# Mutating a nanobody against a bacterial antitoxin

The target is a bacterial antitoxin, or possibly one domain of it: MAPGQGVKPMKWIEADPEHLGGKPRVTGTRISIAFLLESLGAGMTIPEIVGAYATLTEEAVRGALEELAHSKELAASG

The starting binder is a nanobody (VHH) of 126 residues: QVQLQESGGGLVQAGGSLRLSCAASGNADGLGRFGWYRQAPGKERELVASILGDVHTRYADSVKGRFTISRDNAKNTVYLQMNSLKPEDTAVYYCAAADVSSSKPRFRRPSGYDYWGQGTQVTVSS

In silico complex, binder last:
Amino acid sequence: MAPGQGVKPMKWIEADPEHLGGKPRVTGTRISIAFLLESLGAGMTIPEIVGAYATLTEEAVRGALEELAHSKELAASG
Amino acid sequence: QVQLQESGGGLVQAGGSLRLSCAASGNADGLGRFGWYRQAPGKERELVASILGDVHTRYADSVKGRFTISRDNAKNTVYLQMNSLKPEDTAVYYCAAADVSSSKPRFRRPSGYDYWGQGTQVTVSS
């Protein structure tokens, strides 16, 4: 098994093979992490995103972003 | 399965107005971004306006101040209000949409949209 195969469980980011072919999404929603990041990159604020998509909360969006940043930090240091 | 159907095109004199509609049917509740594109004969398809969510809009420089994109989430319908029309606006107008579950959204490129309508002709006469 290659290093990094044991991904830490995430509270706010979910990659279930039975949903979206295993592509990462916000837990409990159909909203992909890619779509969330593109929305932020397009200039939407977190309140605008949460207002547009009823299944999101600010806690979930902020939590997903924090978990994503932590994973990138670990990958960069590894 | 999502289907997009444009309507509201037609012939209008320069300076006139038209309102295009794009009705989304099927599993349309997950559509997170809409765009209007246009293609004139002999030219490449170009972005006219886009809306992310229901409030975040972008416009091509050539239509700023004249065109307005809006969305009615309850009807899964997107509109393009086109005012002060010019002959240069003559084109086939296409509606495009991307699902919130898309794994490769690229909001500035046609390839970032999952679904396309068949188009509606707008002709502006002088």
């Amino acid at each position: 098994m290659a290093p990094g195969q044991g991904v830490k469980p995430m509270k706010w980011i979910e990659a279930d093979p039975e949903h979206l072919g295993g592509k990462p999404r916000v837990t409990g929603t159909r909203i992909s992490i890619a779509f969330l990041l593109e929305s932020l990159g397009a200039g939407m604020t977190i309140p605008e995103i949460v207002g547009a998509y009823a299944t999101l909360t600010e806690e979930a969006v902020r939590g997903a972003l924090e978990e994503l940043a932590h994973s990138k930090e670990l990958a960069a240091s590894g | 399965q999502v289907q997009l159907q444009e309507s509201g095109g037609g012939l209008v004199q320069a300076g006139g107005s038209l309102r295009l509609s794009c009705a989304a049917s099927g599993n349309a509740d997950g559509l997170g971004r809409f765009g209007w594109y246009r293609q004139a004969p002999g030219k490449e398809r170009e972005l006219v306006a886009s809306i992310l969510g229901d409030v975040h809009t972008r416009y091509a420089d050539s239509v700023k101040g004249r065109f307005t994109i809006s969305r009615d989430n309850a009807k899964n319908t997107v509109y393009l209000q086109m005012n002060s029309l010019k002959p240069e606006d003559t084109a086939v107008y296409y509606c495009a949409a991307a699902d919130v579950s898309s794994s490769k959204p690229r909001f500035r490129r046609p390839s970032g949209y999952d679904y396309w309508g068949q188009g509606t002709q707008v002709t502006v006469s002088s």

Numbering runs sequentially along each chain and follows no antibody scheme. All structures and binding effects here are computed, and none is measured in a laboratory.

The target's site combines helical residues, including A34, F35, E38, S39 and A42, with loop residues such as L20, K23, R30, I31, S32, M44 and Y53. It offers both nonpolar surface and charged groups, and the nanobody meets it with all three binding loops, CDR1 to CDR3.

Each round compares a variant with the reference, the best design so far. A mutation is carried forward only when its variant becomes the reference.

## Round 1: G32S and S101F

Binder G32, in CDR1, hydrogen bonds through its backbone to target Y53. Binder S101, in CDR3, lies against target L20 and R30 and hydrogen bonds to R30. What's the likely effect of G32S with S101F?

Likely a large loss in binding. The variant has no reliable modelled pose. Phenylalanine lacks serine's hydroxyl, and position 32 may have no room for a side chain, but the two effects cannot be separated.

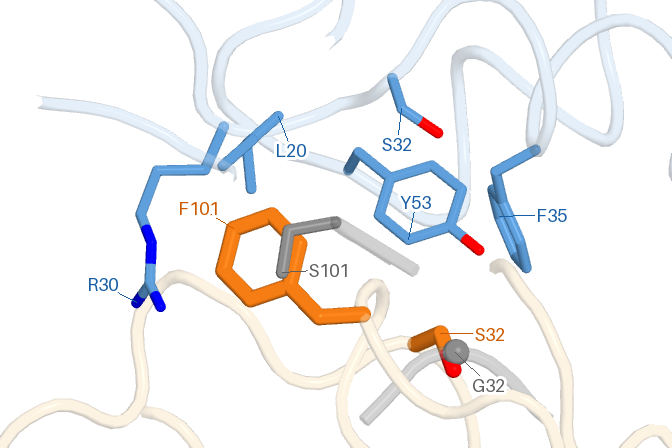
G32S and S101F are shown with target L20, R30, S32, F35 and Y53, with old side chains in gray, new ones in orange and target residues in blue. Only one of the repeated predictions is pictured each time, with dashes for its possible hydrogen bonds; the text counts only contacts that most of the models share.

## Round 2: F107R

Binder F107, in CDR3, rests on target F35, E38 and A42. Where does the F107R variant stand relative to the reference?

Far behind it in predicted binding, with no dependable placement on the target. Arginine could in principle pair with target E38, but that apparently cannot replace an aromatic ring covering the helix.

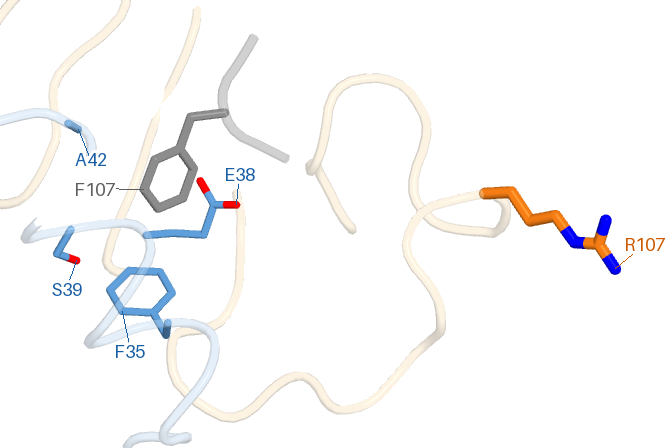
F107R is laid onto the earlier design's pose beside target F35, E38, S39 and A42.

## Round 3: D54N

Binder D54, in CDR2, only grazes target A52. Does D54N help, hurt or make no difference?

It is predicted to be neutral and is not kept. N54 holds no steady contact with the target, which suggests that the charge at this edge position matters little.

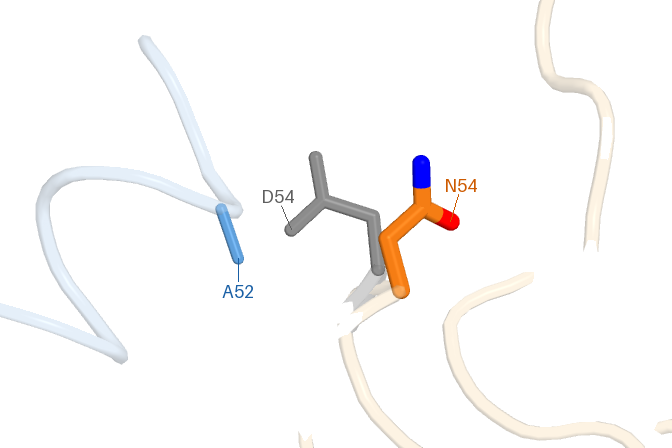
D54N is shown with target A52.

## Round 4: P105K

Binder P105, in CDR3, sits against target A34, F35 and E38. What's the binding verdict on P105K?

Unfavorable: weaker predicted binding. The pose is too uncertain to assign contacts to the lysine. Proline probably supplies a compact nonpolar surface and stiffens the loop, jobs that a flexible, charged side chain does poorly.

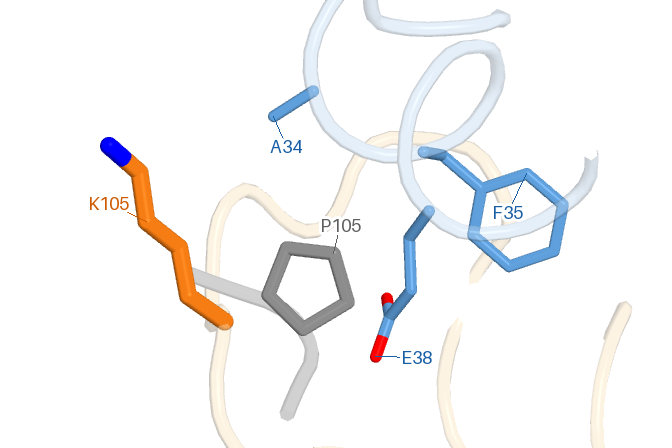
P105K is shown with target A34, F35 and E38.

## Round 5: G53R

Binder G53, in CDR2, makes a backbone hydrogen bond to target Y53. What's the likely effect of G53R?

Likely a large loss in binding, and no convincing complex emerges. Glycine may be what lets this backbone approach the tyrosine, whereas arginine would need much more room.

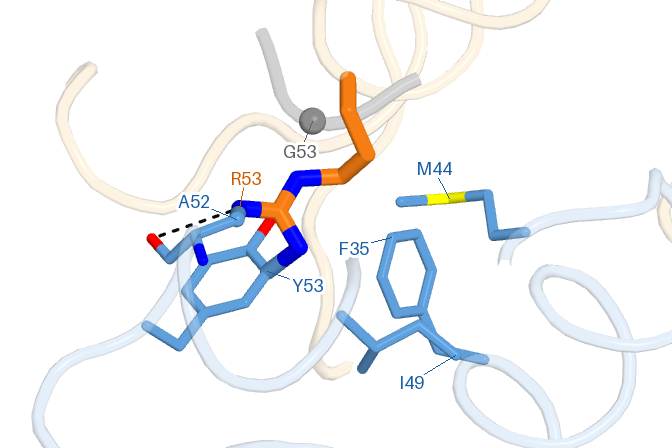
G53R is shown with target F35, M44, I49, A52 and Y53.

## Round 6: S103Q

Binder S103, in CDR3, touches target K23. Where does S103Q leave the design relative to the reference?

Behind it in predicted binding. The new contacts cannot be read with confidence. Glutamine is polar like serine, so its extra length is a plausible cause.

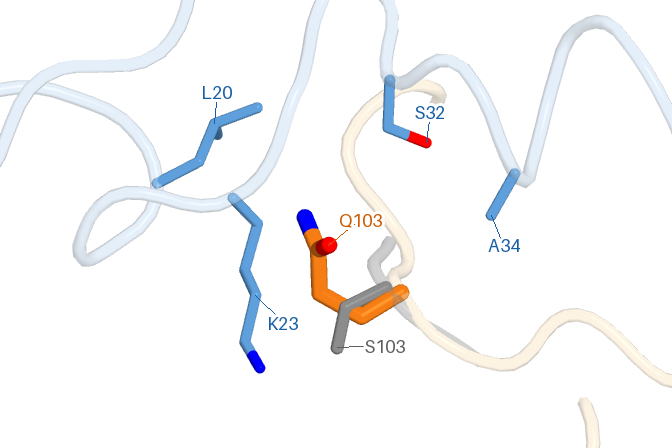
S103Q is shown with target L20, K23, S32 and A34.

## Round 7: H56W

Binder H56, in CDR2, hydrogen bonds to the backbone of target A42 and leans on target G43 and M44. Is H56W helpful, harmful or neutral?

Harmful, by prediction, and the binder's placement becomes uncertain. The larger tryptophan ring may fit poorly where the target's helix gives way to a loop.

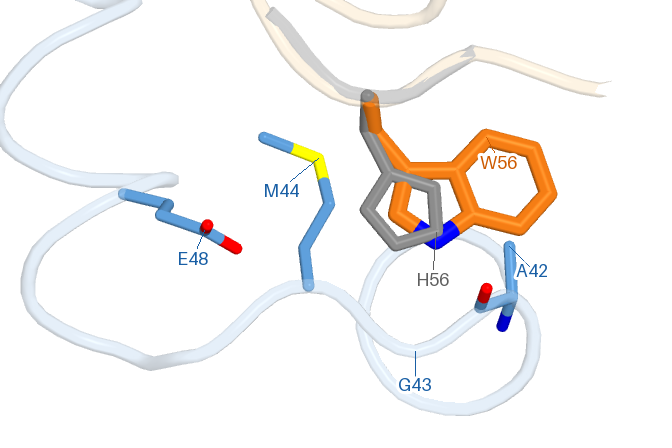
H56W is laid onto the earlier design's pose beside target A42, G43, M44 and E48.

## Round 8: V100L

Binder V100, in CDR3, nestles among target I31, F35 and Y53, while its backbone hydrogen bonds to target S32. What's the binding verdict on V100L?

Very unfavorable: much weaker predicted binding, with no trustworthy pose. Both residues are hydrophobic, so shape is the likely issue. Leucine reaches farther and could push the backbone away from target S32.

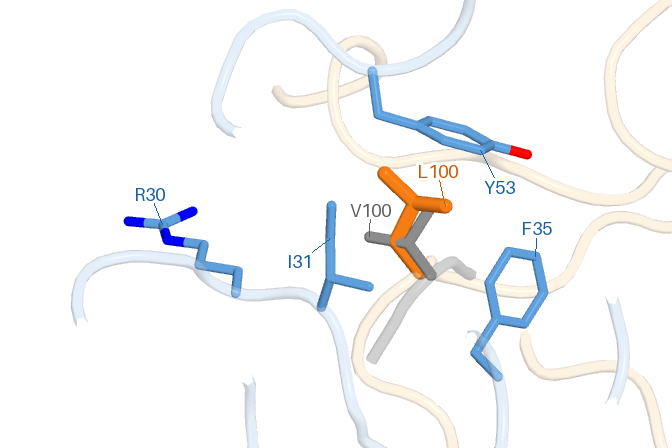
V100L is shown with target R30, I31, F35 and Y53.

## Round 9: G32P

Binder G32 offers its CDR1 backbone to target Y53 for a hydrogen bond. What's the likely effect of G32P?

Likely a large drop in binding. No well-defined complex is predicted. Proline restricts the backbone and removes its amide hydrogen. A need for glycine's small size or flexibility would fit both this result and round 1.

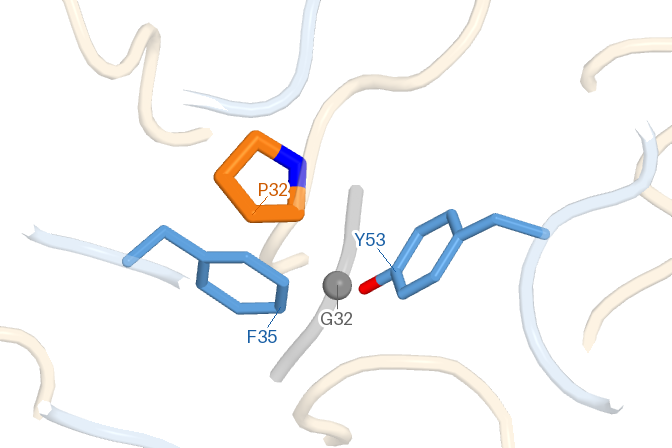
G32P is shown with target F35 and Y53.

## Round 10: S102A

Binder S102, in CDR3, forms a backbone hydrogen bond with target S32. How does the S102A variant compare with the reference?

It falls far behind in predicted binding and lacks a reliable pose. The contacts do not explain this, since alanine has the same backbone groups. The serine hydroxyl may help hold the loop in shape.

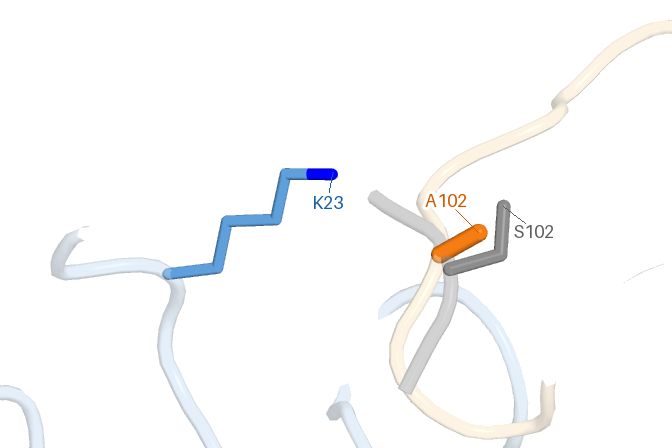
S102A is shown with target K23.

## Round 11: S103R

Binder S103 lies against target K23. Does S103R help, hurt or change nothing?

It is predicted to hurt, and the arginine's contacts remain unresolved. Repulsion from K23 is possible, but uncharged glutamine also loses here, so a preference for a small residue better fits both variants.

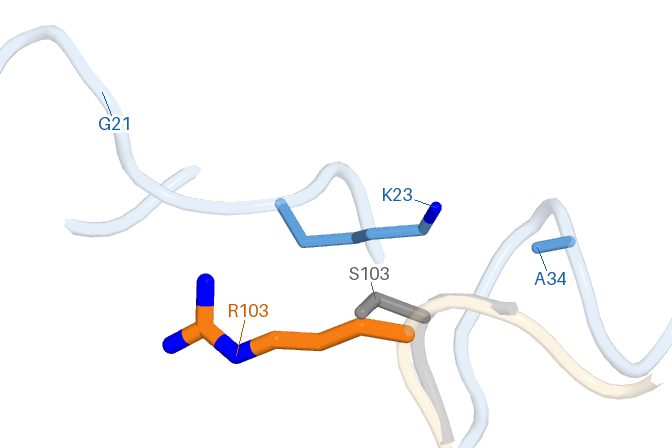
S103R is shown with target G21, K23 and A34.

## Round 12: L52R

Binder L52, in CDR2, contacts target F35, S39 and M44. What's the binding verdict on L52R?

Favorable: stronger predicted binding, so this variant replaces the starting design as the reference. R52 forms a salt bridge with target E38 and lies along target A42 and M44. Binder H56 loses its hydrogen bond to target A42, and binder F107 loses contact with target E38. Arginine may suit this mixed surface because it combines a nonpolar stem with a charged tip.

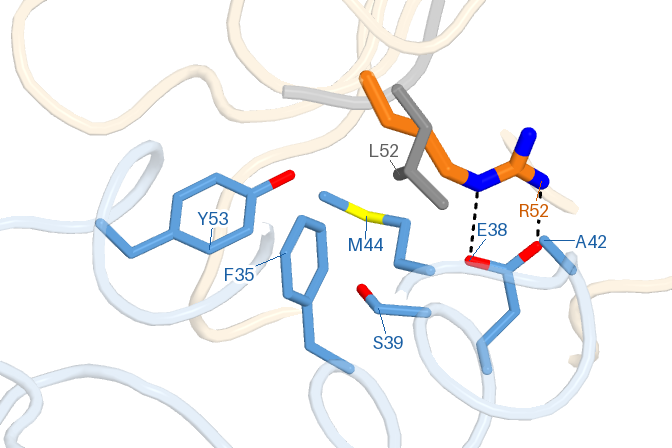
L52R is shown with target F35, E38, S39, A42, M44 and Y53.

## Round 13: R108Y

Binder R108, in CDR3, has no lasting contact with the target. What's the likely effect of R108Y?

Likely a gain in binding, and R108Y joins L52R in the reference. Y108 only brushes target A42, but its neighbor F107 gains contact with target E38 and G41 and a backbone hydrogen bond to E38. The benefit may therefore be indirect, with the loop seated better on the helix.

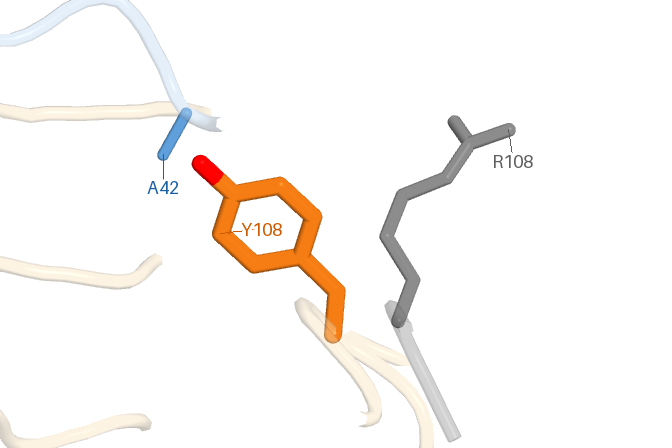
R108Y is shown with target A42.

## Round 14: R33A and A98I

Binder R33, in CDR1, rests on target F35 and forms a salt bridge with target E38. Binder A98, in CDR3, just reaches F35. Where does the variant with R33A and A98I stand relative to the reference?

Ahead of it in predicted binding, so both mutations are carried forward. A33 and I98 both press against target F35, and binder P105 and F107 regain contact with it. Binder V100 gains a backbone hydrogen bond to target S32. Target E38 loses its salt bridges with binder R33 and R52, and binder F107 leaves target G41.

Closer nonpolar packing around F35 plausibly outweighs the lost charge pairs, though neither mutation can be credited alone.

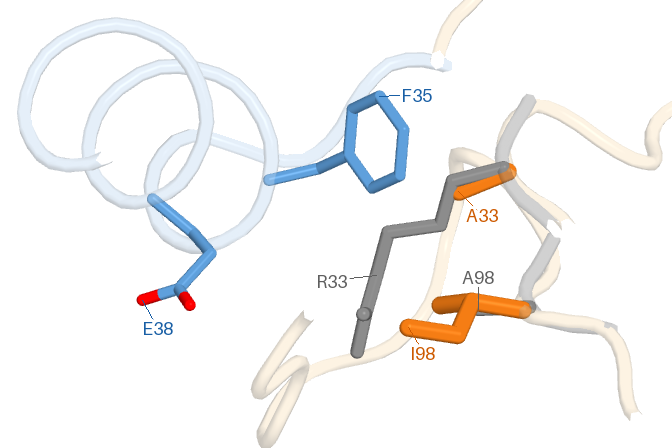
R33A and A98I are shown with target F35 and E38.

## Round 15: A28T

Binder A28, in CDR1, makes no consistent contact with the target. Is A28T helpful, harmful or neutral?

Neutral, by prediction, so the reference stays. T28 likewise stays clear of the target, which probably explains the result. Binder S101 loses contact with target L20 at no evident cost.

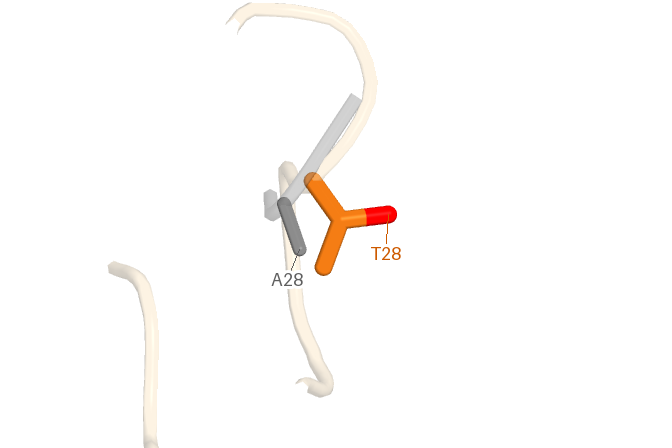
A28T is shown with no target residue close enough to draw.

## Round 16: V55S

Binder V55, in CDR2, does not steadily touch the target. What's the binding verdict on V55S?

Unfavorable: weaker predicted binding, so valine stays. S55 has no steady contact either, but the interface shifts. Binder R52 regains its salt bridge with target E38 and hydrogen bonds to target S39. Binder P105 and F107 lose contact with target F35, and F107 also leaves S39. Valine may support the loop arrangement, and packing around F35 again seems to count for more than the salt bridge.

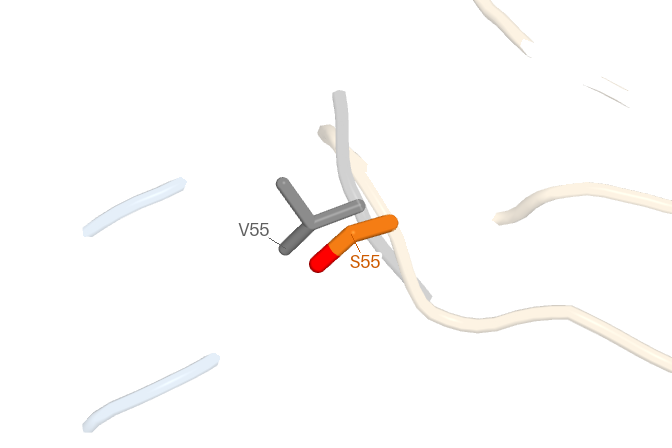
V55S is shown with no target residue near enough to draw.

## The resulting design

The best design carries R33A, L52R, A98I and R108Y. It is predicted to bind far better than the start, and its interface is modelled with confidence.

Its sequence is: QVQLQESGGGLVQAGGSLRLSCAASGNADGLGAFGWYRQAPGKERELVASIRGDVHTRYADSVKGRFTISRDNAKNTVYLQMNSLKPEDTAVYYCAAIDVSSSKPRFYRPSGYDYWGQGTQVTVSS

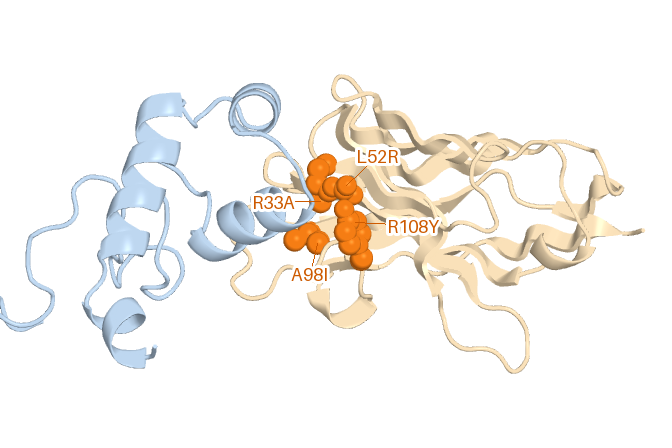
The whole final complex is shown with the target in pale blue, the binder in pale orange and the side chains that differ from the start as orange spheres.

## What this target wants from a binder

The predictions favor close nonpolar packing around target F35, supplied by binder A33, I98, V100, P105 and F107. Shape matters as well as chemistry: valine is preferred to leucine at 100, and long, positive side chains fare poorly at 105 and 107.

They also favor small residues where the binder's backbone meets the target. Binder G32 and G53 hydrogen bond to target Y53, and binder V100 and S102 to target S32. Nearby, binder D99 and S101 give target R30 a salt bridge and a hydrogen bond, while a short serine at 103 suits target K23. Added bulk at these positions is best avoided, as is removing the hydroxyl at 102.

Near target A42 and M44, the favored binder residues are arginine at 52, histidine over tryptophan at 56 and tyrosine at 108, with valine at 55 as a possible indirect support. In the final model, R52 touches M44 and has no salt bridge to E38. The predictions favor keeping target F35 well covered, even at the cost of that charge pair.